# Side-chain swaps in a minibinder against Trichuris major sperm protein

The target was major sperm protein from Trichuris.

Target sequence: MANFAADERDLLNMVNIYCKKLKFKPSYNVSRREFIRLTNPTDRMIGFKVKTTRLQQLYTNPPYGVLKPKRGIYVQVGFKKLLGDFDLKPDRLTVCLCIVPYSKENMKPSTFWKTCTPSIVRNFTIEVEYDPAIEGTPPAREPPPPPPPPTGPPKKIKEEEEDEEEASE

Starting binder sequence: NLKEKGKVQPNLTDEQFEEDKKYLLELSELLAKKYKDDEEKYNKKIRGMQTYSVSVLKELIKYYKSQ

Folding the sequences together gives this model.
């Protein structure tokens, strides 16, 4: 009999996560973008999720997903344009990988990550550094006042329900 | 069609990724300029392209440069 836990760990270790050390030049003028690569050489569907130590500023697109067998993806790492003071201390991204159970392979990736908690996870940490020579200058003015209340119908009636649309390519 | 043709393969080497990344970054800049007022639309558009091979990325760069 195969040892299923050890087999899943071995499969997760076959997933390649490639990135060079990430370094961003913070800017008040532009957002910055980089890519990392995930490749799945296995016969299993691999779930991925990326955690960040500074979500309001440093993010990935997509933030989570599923890699089909024998496929790869370039995950975007985004660093938003600065709006205020910025602390130059380093950040981390953590790529979390799991095996998608056979019974859940037909789920949409968004549903899988919303409803399932994997028992075996492989984590890979990427360090993110910042160039202290920040580009541009902070905004000179105070934040605008809060927006007035909406004049339309209250949002919490049935109009809050599902605004998501599926765009085809 | 781009559905199966031109997808990233699992045996892509680190050297191939570094070369492909240049094209992906160029495409990303073209899309960011086109959708500069709509970050959500930019993110949705680039997501549809993140599994493509370099040959497909090159064709997309030509397309967006001609816009």
């Amino acid at each position: 009999m195969a040892n299923f836990a050890a087999d899943e760990r071995d499969l997760l270790n076959m997933v390649n996560i490639y990135c060079k050390k990430l370094k961003f030049k913070p800017s008040y003028n532009v957002s910055r973008r980089e890519f990392i690569r995930l490749t799945n050489p296995t016969d299993r569907m691999i779930g991925f999720k990326v955690k960040t130590t500074r979500l309001q500023q440093l993010y990935t697109n997509p933030p989570y997903g599923v890699l089909k067998p024998k496929r790869g993806i370039y995950v975007q790492v985004g660093f938003k344009k600065l709006l205020g003071d910025f602390d130059l201390k380093p950040d981390r991204l953590t790529v979390c990988l799991c095996i998608v159970p056979y019974s859940k392979e037909n789920m949409k990736p968004s549903t899988f990550w919303k409803t399932c908690t994997p028992s075996i996870v492989r984590n890979f940490t990427i360090e993110v550094e910042y160039d202290p020579a920040i580009e541009g200058t902070p905004p000179a003015r105070e934040p605008p006042p809060p927006p007035p209340p909406p004049t339309g119908p209250p949002k919490k009636i049935k109009e809050e329900e599902e605004d998501e649309e599926e765009a085809s390519e | 069609n781009l559905k199966e043709k031109g997808k990233v393969q699992p045996n892509l080497t680190d050297e191939q990724f570094e070369e492909d990344k240049k094209y992906l970054l160029e495409l990303s800049e073209l899309l960011a300029k086109k959708y500069k007022d709509d970050e959500e639309k930019y993110n949705k558009k680039i997501r549809g392209m993140q599994t493509y091979s370099v040959s497909v990325l090159k064709e997309l760069i030509k397309y967006y440069k001609s816009q």

All structures and outcomes were computed rather than measured, so every statement about binding is a prediction.

## F17M

In the binder's first helix, Phe17 packed against Tyr18, Ile36, Arg37 and Tyr74 of the target. With methionine in its place, the design ranked about level with the starting sequence, which remained the baseline. Met17 kept the target's Tyr18 and Arg37 but lost Ile36 and Tyr74. New contacts elsewhere, including one from binder Asp20 to target Tyr74, may have offset the losses.

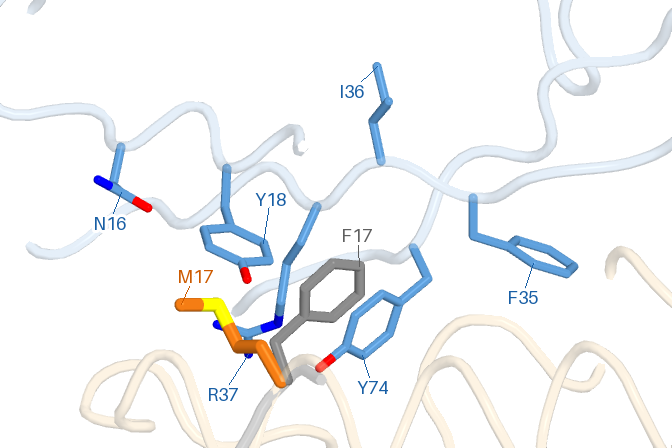
F17M beside target Tyr18, Ile36, Arg37 and Tyr74, with the old side chain in gray, the new one in orange and target residues in blue. In every panel, a dashed line is a polar contact in that particular model; the text counts only contacts that most of the models share.

## P10I and L24V

Pro10, in the binder's N-terminal loop, lay against target Pro41 and Lys70, while Leu24 in the first helix touched target Phe35 and Tyr74. The predicted effect of swapping both was positive, and this design became the baseline.

Ile10 and Val24 kept the same partners, and binder Glu29 gained a salt bridge to target Arg33. Replacing proline frees a backbone NH and relaxes the chain, which may have helped the loop settle, but neither swap was tested alone.

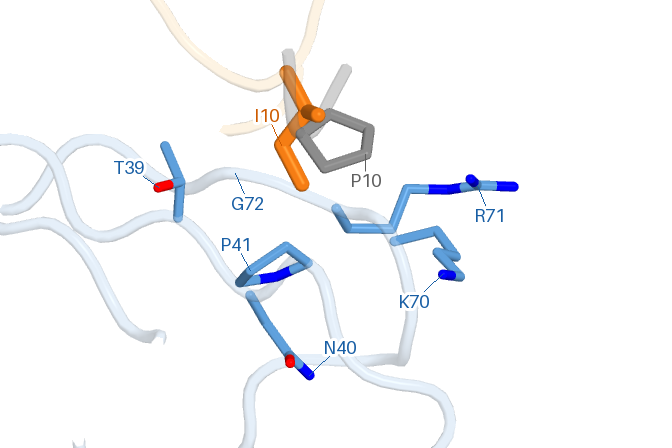
P10I with target Thr39, Pro41, Lys70 and Arg71.

## V8I

The binder's loop residue Val8 had no stable contact with the target in the baseline. Lengthening it to isoleucine left the ranking essentially unchanged, and the swap was not kept. Ile8 reached target Lys70, a contact that apparently added little.

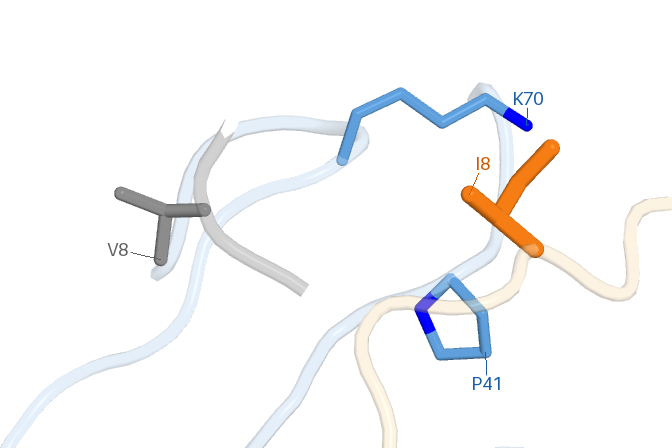
V8I near target Pro41 and Lys70, with the old binder laid onto the new pose.

## L12F

Leu12, in the same binder loop, packed on target Tyr18 and Arg37 and made a backbone hydrogen bond to Tyr18. The phenylalanine design scored below the baseline. Phe12 preserved all of these interactions, so the contacts did not explain the drop, although a rigid ring may have fitted less comfortably than leucine.

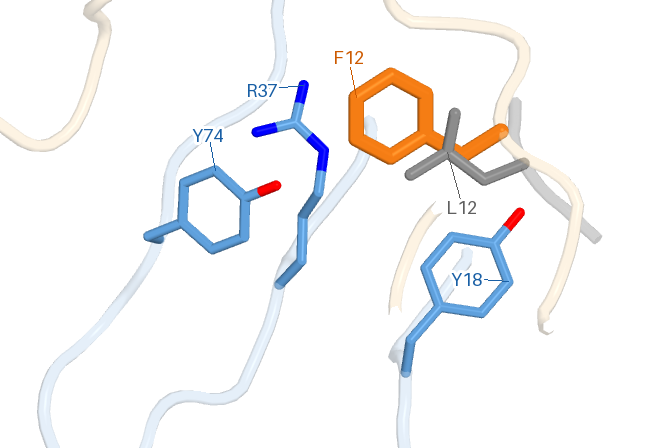
L12F with target Tyr18, Arg37 and Tyr74.

## L25E and M49E

Binder Leu25 in the first helix touched target Glu34 and Phe35, and Met49 in the second helix also rested on that phenylalanine. Converting both to glutamate had a negative predicted effect.

Glu25 still met Phe35 but brought its charge close to the like charge of target Glu34, and Glu49 made no lasting contact. Repulsion and the loss of nonpolar cover over Phe35 were both plausible causes.

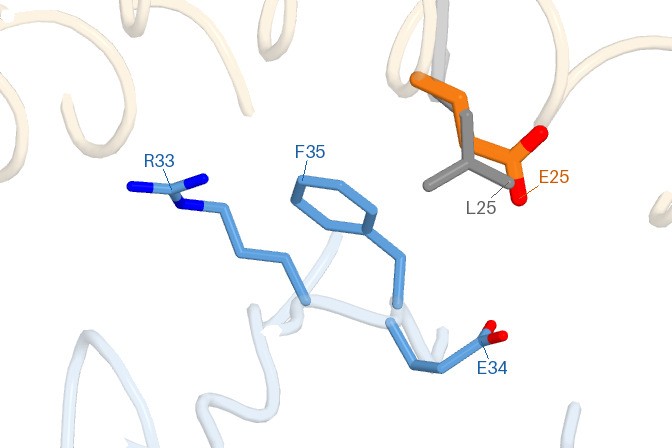
L25E with target Arg33, Glu34 and Phe35.

## F17Y

This swap added a hydroxyl to binder Phe17, whose ring contacted target Tyr18, Cys19, Ile36, Arg37 and Tyr74 in the baseline. The design ranked lower. Tyr17 formed a hydrogen bond to the backbone of target Phe35 but no longer packed on Cys19 or Ile36. Accommodating the hydroxyl probably cost more in fit than the new bond returned.

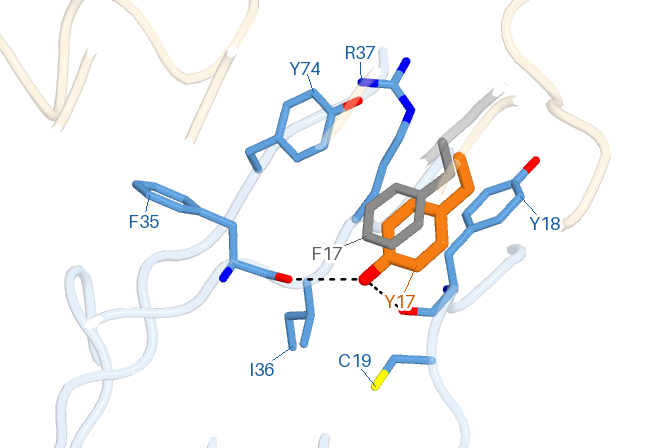
F17Y among target Tyr18, Cys19, Phe35, Ile36, Arg37 and Tyr74.

## L12M and K21R

Binder Leu12 lay against target Tyr18 and Arg37. Binder Lys21, in the first helix, formed a salt bridge with target Glu34 and packed on Phe35. Together, the two swaps scored below the baseline.

Met12 held on to Tyr18 but lost Arg37. Arg21 retained the salt bridge, yet it left Phe35 and came up against the positively charged target Lys20. Either the thinner packing or the crowding of like charges could have been responsible.

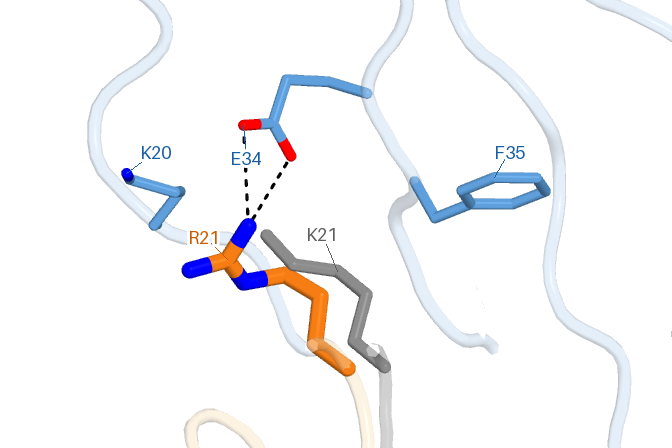
K21R with target Lys20, Glu34 and Phe35.

## I10Y and F17S

Binder Ile10 contacted target Pro41 and Lys70, and binder Phe17 sat among target Tyr18, Cys19, Ile36, Arg37 and Tyr74. The predicted effect of this pair was strongly negative.

Tyr10 kept its partners and added packing and a backbone hydrogen bond with target Thr39, whereas Ser17 touched only Tyr18. Replacing a large hydrophobic side chain with a small polar one seemed the likelier cause, though the tyrosine could not be cleared.

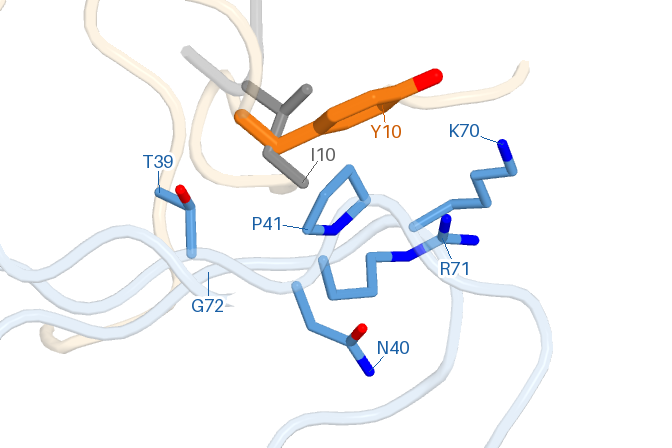
I10Y with target Thr39, Pro41, Lys70 and Arg71.

## L25F

Here binder Leu25, which rested on target Glu34 and Phe35, was changed on its own to phenylalanine. The resulting design ranked lower than the baseline. Despite its greater size, Phe25 only grazed target Arg33 and Phe35. The ring apparently could not lie where leucine had, suggesting that shape mattered here as well as hydrophobicity.

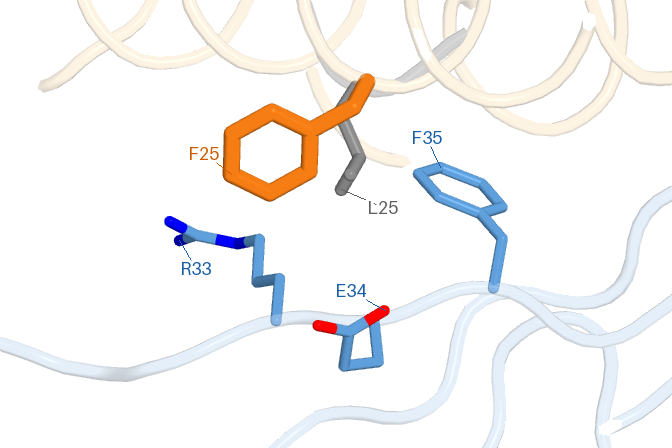
L25F with target Arg33, Glu34 and Phe35.

## I10M and L12F

Both swaps fell in the binder's N-terminal loop, where Ile10 touched target Pro41 and Lys70 and Leu12 touched target Tyr18 and Arg37. Their combined predicted effect was negative.

Met10 traded Pro41 for target Arg71 and made a backbone hydrogen bond to Thr39, while Phe12 kept the contacts of leucine. Because L12F had already scored below the baseline by itself, it could have accounted for the decline.

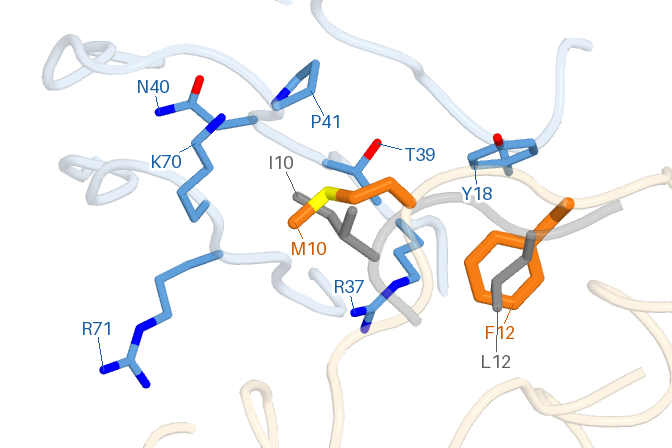
I10M and L12F with target Tyr18, Arg37, Thr39, Pro41, Lys70 and Arg71.

## L12Y

Tyrosine was next placed at binder position 12, where leucine met target Tyr18 and Arg37. This design scored below the baseline. Tyr12 maintained those contacts and added a hydrogen bond to target Tyr74, but the binder's pose shifted. As with phenylalanine, an aromatic ring may have been awkward to accommodate, and the extra bond did not compensate.

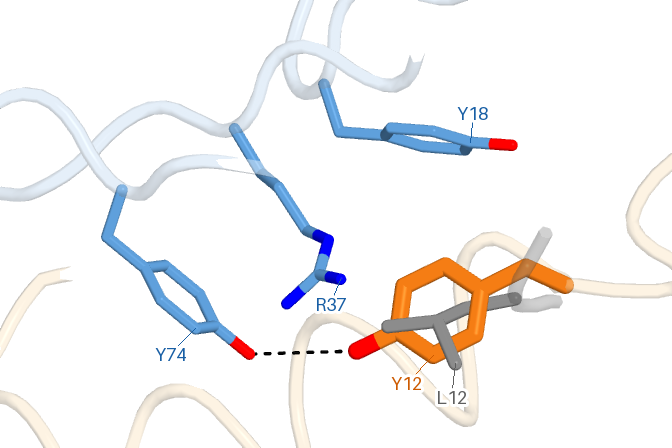
L12Y with target Tyr18, Arg37 and Tyr74.

## L12K and E29R

These swaps put positive charges at binder Leu12, which packed on target Tyr18 and Arg37, and at Glu29, which paired with target Arg33 from the first helix. The design ranked lower.

Neither new residue held a stable contact, the backbone hydrogen bond from position 12 to target Tyr18 disappeared, and the binder moved on the target. Each charge had been introduced near a target arginine, so repulsion may have contributed at either site.

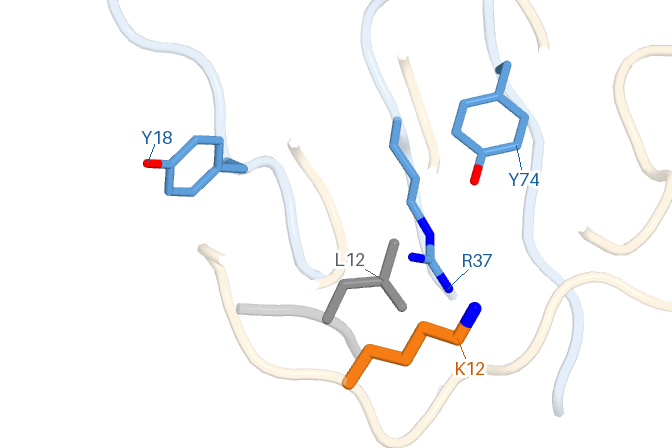
L12K with target Tyr18, Arg37 and Tyr74.

## I10M and F17M

Methionine replaced both binder Ile10, next to target Pro41 and Lys70, and binder Phe17, in the patch around target Tyr18 and Ile36. The design scored far below the baseline.

Met10 spread over target Thr39, Asn40, Pro41, Lys70 and Arg71, but Met17 retained only Tyr18, and binder Leu12 lost its hold on that tyrosine. F17M had been neutral in the starting sequence, so its cost may have depended on the neighboring loop, with the two flexible side chains together loosening this region.

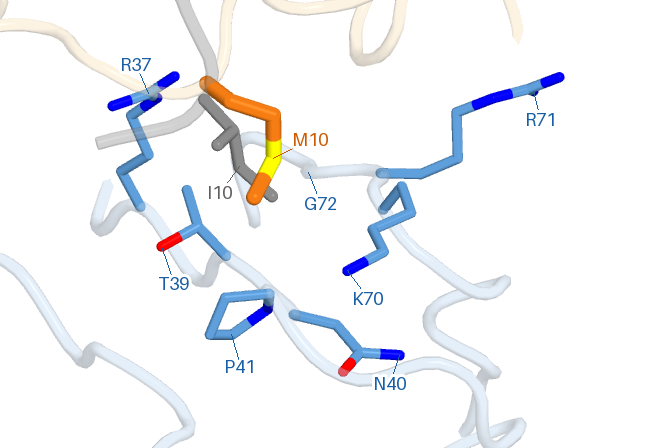
I10M with target Thr39, Asn40, Pro41, Lys70 and Arg71.

## V8I and Q50L

Binder Val8 lacked a regular partner. Gln50, in the loop after the binder's second helix, packed on target Ile73 and shared a backbone-to-backbone hydrogen bond with Tyr74. With both swapped, the design ranked higher and was adopted as the baseline.

Leu50 kept the backbone bond and packed against target Phe35, Pro62, Ile73 and Tyr74, while Ile8 touched target Arg37. Since V8I alone had made no appreciable difference, Q50L was the probable source of the gain. Leucine likely suited these largely nonpolar surroundings better than glutamine's amide.

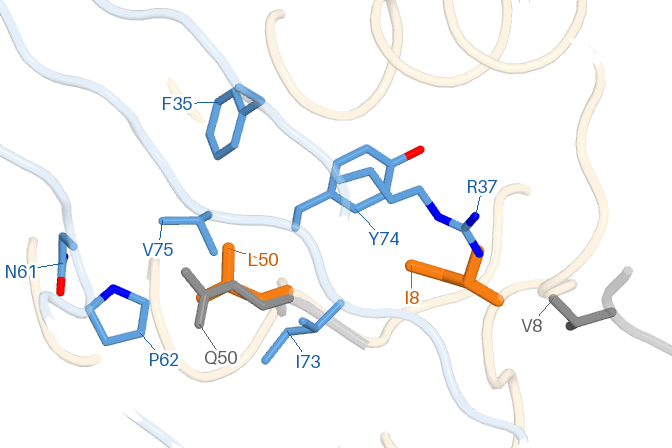
Q50L and V8I with target Phe35, Arg37, Pro62, Ile73 and Tyr74.

## F17M and E29D

In the new baseline, binder Phe17 contacted target Tyr18, Cys19, Arg37 and Tyr74, and binder Glu29 still paired with target Arg33. The predicted effect of the two swaps was negative.

Met17 kept only Tyr18 and Arg37, and the shorter Asp29 made no steady contact. Binder Leu12 also separated from target Tyr18, and binder Lys21 lost its salt bridge to target Glu34. The loosening around Tyr18 resembled that seen with I10M and F17M, which pointed to the methionine without isolating it.

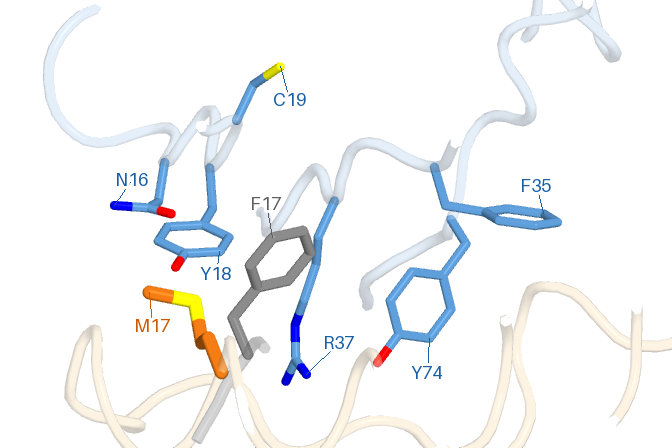
F17M with target Tyr18, Cys19, Arg37 and Tyr74.

## I10F and K21M

Binder Ile10 now packed on target Pro41, Lys70 and Arg71, while binder Lys21 bridged to target Glu34 and lay on Phe35. Swapping them for phenylalanine and methionine gave a design that ranked far lower.

The binder could not be placed on the target with confidence, so no new contacts could be assigned. Methionine cannot form a salt bridge, and the ring at position 10 may have crowded the loop, but these explanations remained speculative.

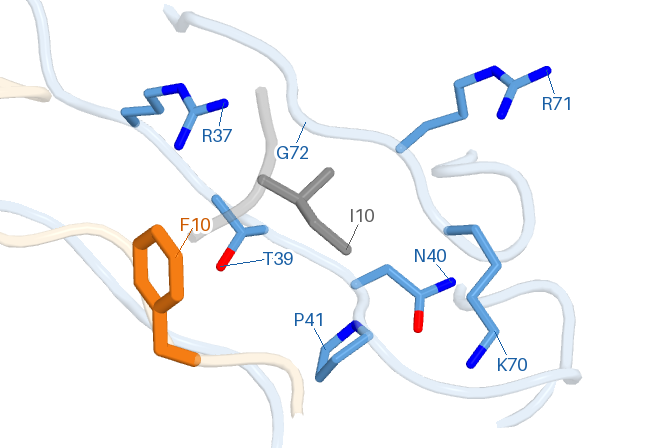
I10F near target Pro41, Lys70 and Arg71, with the variant laid onto the earlier design's pose.

## E29L

Binder Glu29, the salt-bridge partner of target Arg33, was replaced with leucine. The design scored above the baseline and took its place.

Leu29 had no persistent contact with the target, so the salt bridge was evidently dispensable. Elsewhere, binder Ile10 gained backbone hydrogen bonds to target Asn16 and Thr39, and binder Glu39 bonded to target Tyr59, although some other contacts lapsed. The benefit was probably indirect, perhaps through leucine's preference for helices, and local contacts did not explain it.

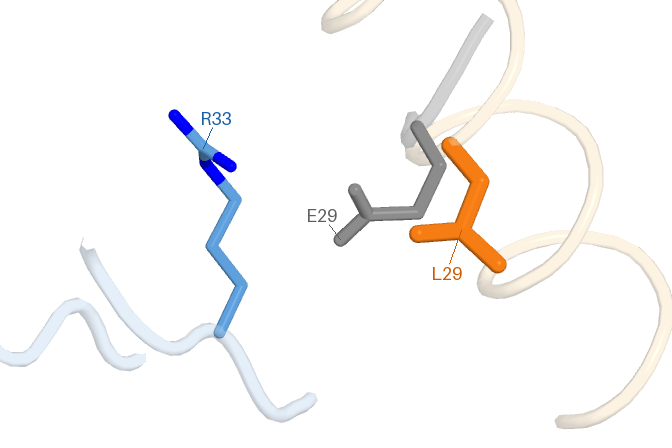
E29L with target Arg33.

## K5Y and S28W

Lys5, in the binder's N-terminal loop, had no stable partner, and Ser28 in the first helix sat against target Phe35. Introducing tyrosine and tryptophan had a strongly negative predicted effect, and the baseline was retained.

No reliable pose emerged. Tryptophan may have been too bulky for the space that serine occupied beside Phe35, although a contribution from Tyr5 could not be excluded.

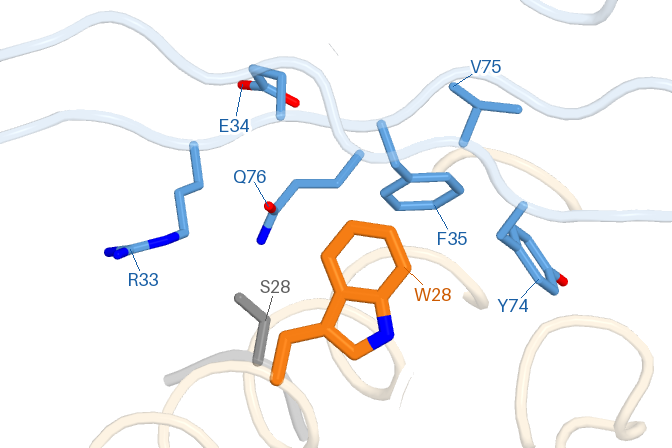
S28W with target Arg33, Glu34, Phe35 and Tyr74.

## Final design and target preferences

The best design carried V8I, P10I, L24V, E29L and Q50L. It ranked far higher than the starting binder, and its interface was predicted with confidence.

Final binder sequence: NLKEKGKIQINLTDEQFEEDKKYVLELSLLLAKKYKDDEEKYNKKIRGMLTYSVSVLKELIKYYKSQ

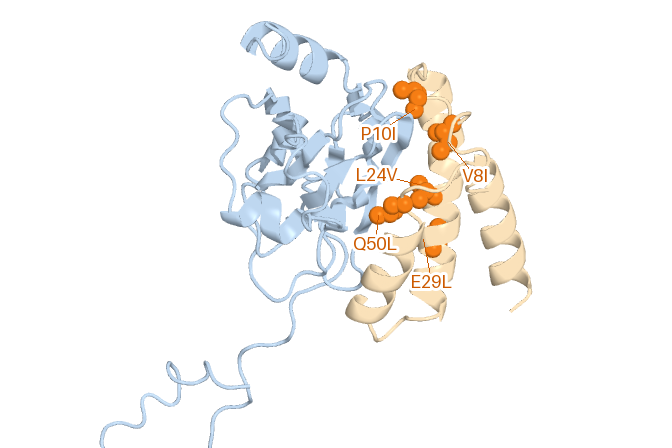
The final complex, with the target in pale blue, the binder in pale orange and side chains that differ from the start as orange spheres.

The predictions favored compact, mostly nonpolar cover over target Phe35 and Tyr74. Binder Val24 and Leu50 touched both, with Leu25 and the small Ser28 adding to the cover on Phe35. Leu50 also preserved the backbone pairing with Tyr74.

Around target Tyr18, they favored phenylalanine at binder position 17 and leucine at 12, which ranked higher than every alternative tried there. Isoleucine was preferred at 10, where it packed on target Pro41, Lys70 and Arg71 and its backbone bonded to Asn16, Tyr18 and Thr39. Lysine at 21 supplied the salt bridge to target Glu34, whereas position 29 did better with leucine than with an acidic partner for target Arg33. Binder Glu39, Tyr42, Asn43 and Arg47 provided hydrogen bonds to target Tyr59, Asn61 and Gln76 but were never varied.

The predictions disfavored aromatic rings at binder positions 12 and 25 and tyrosine at 17. On the weaker evidence of paired swaps, they also argued against rings at 10, bulk at 28, a small polar residue at 17, and charges placed near like charges on the target. An added hydrogen bond or a wider spread of contacts did not by itself make a design rank higher.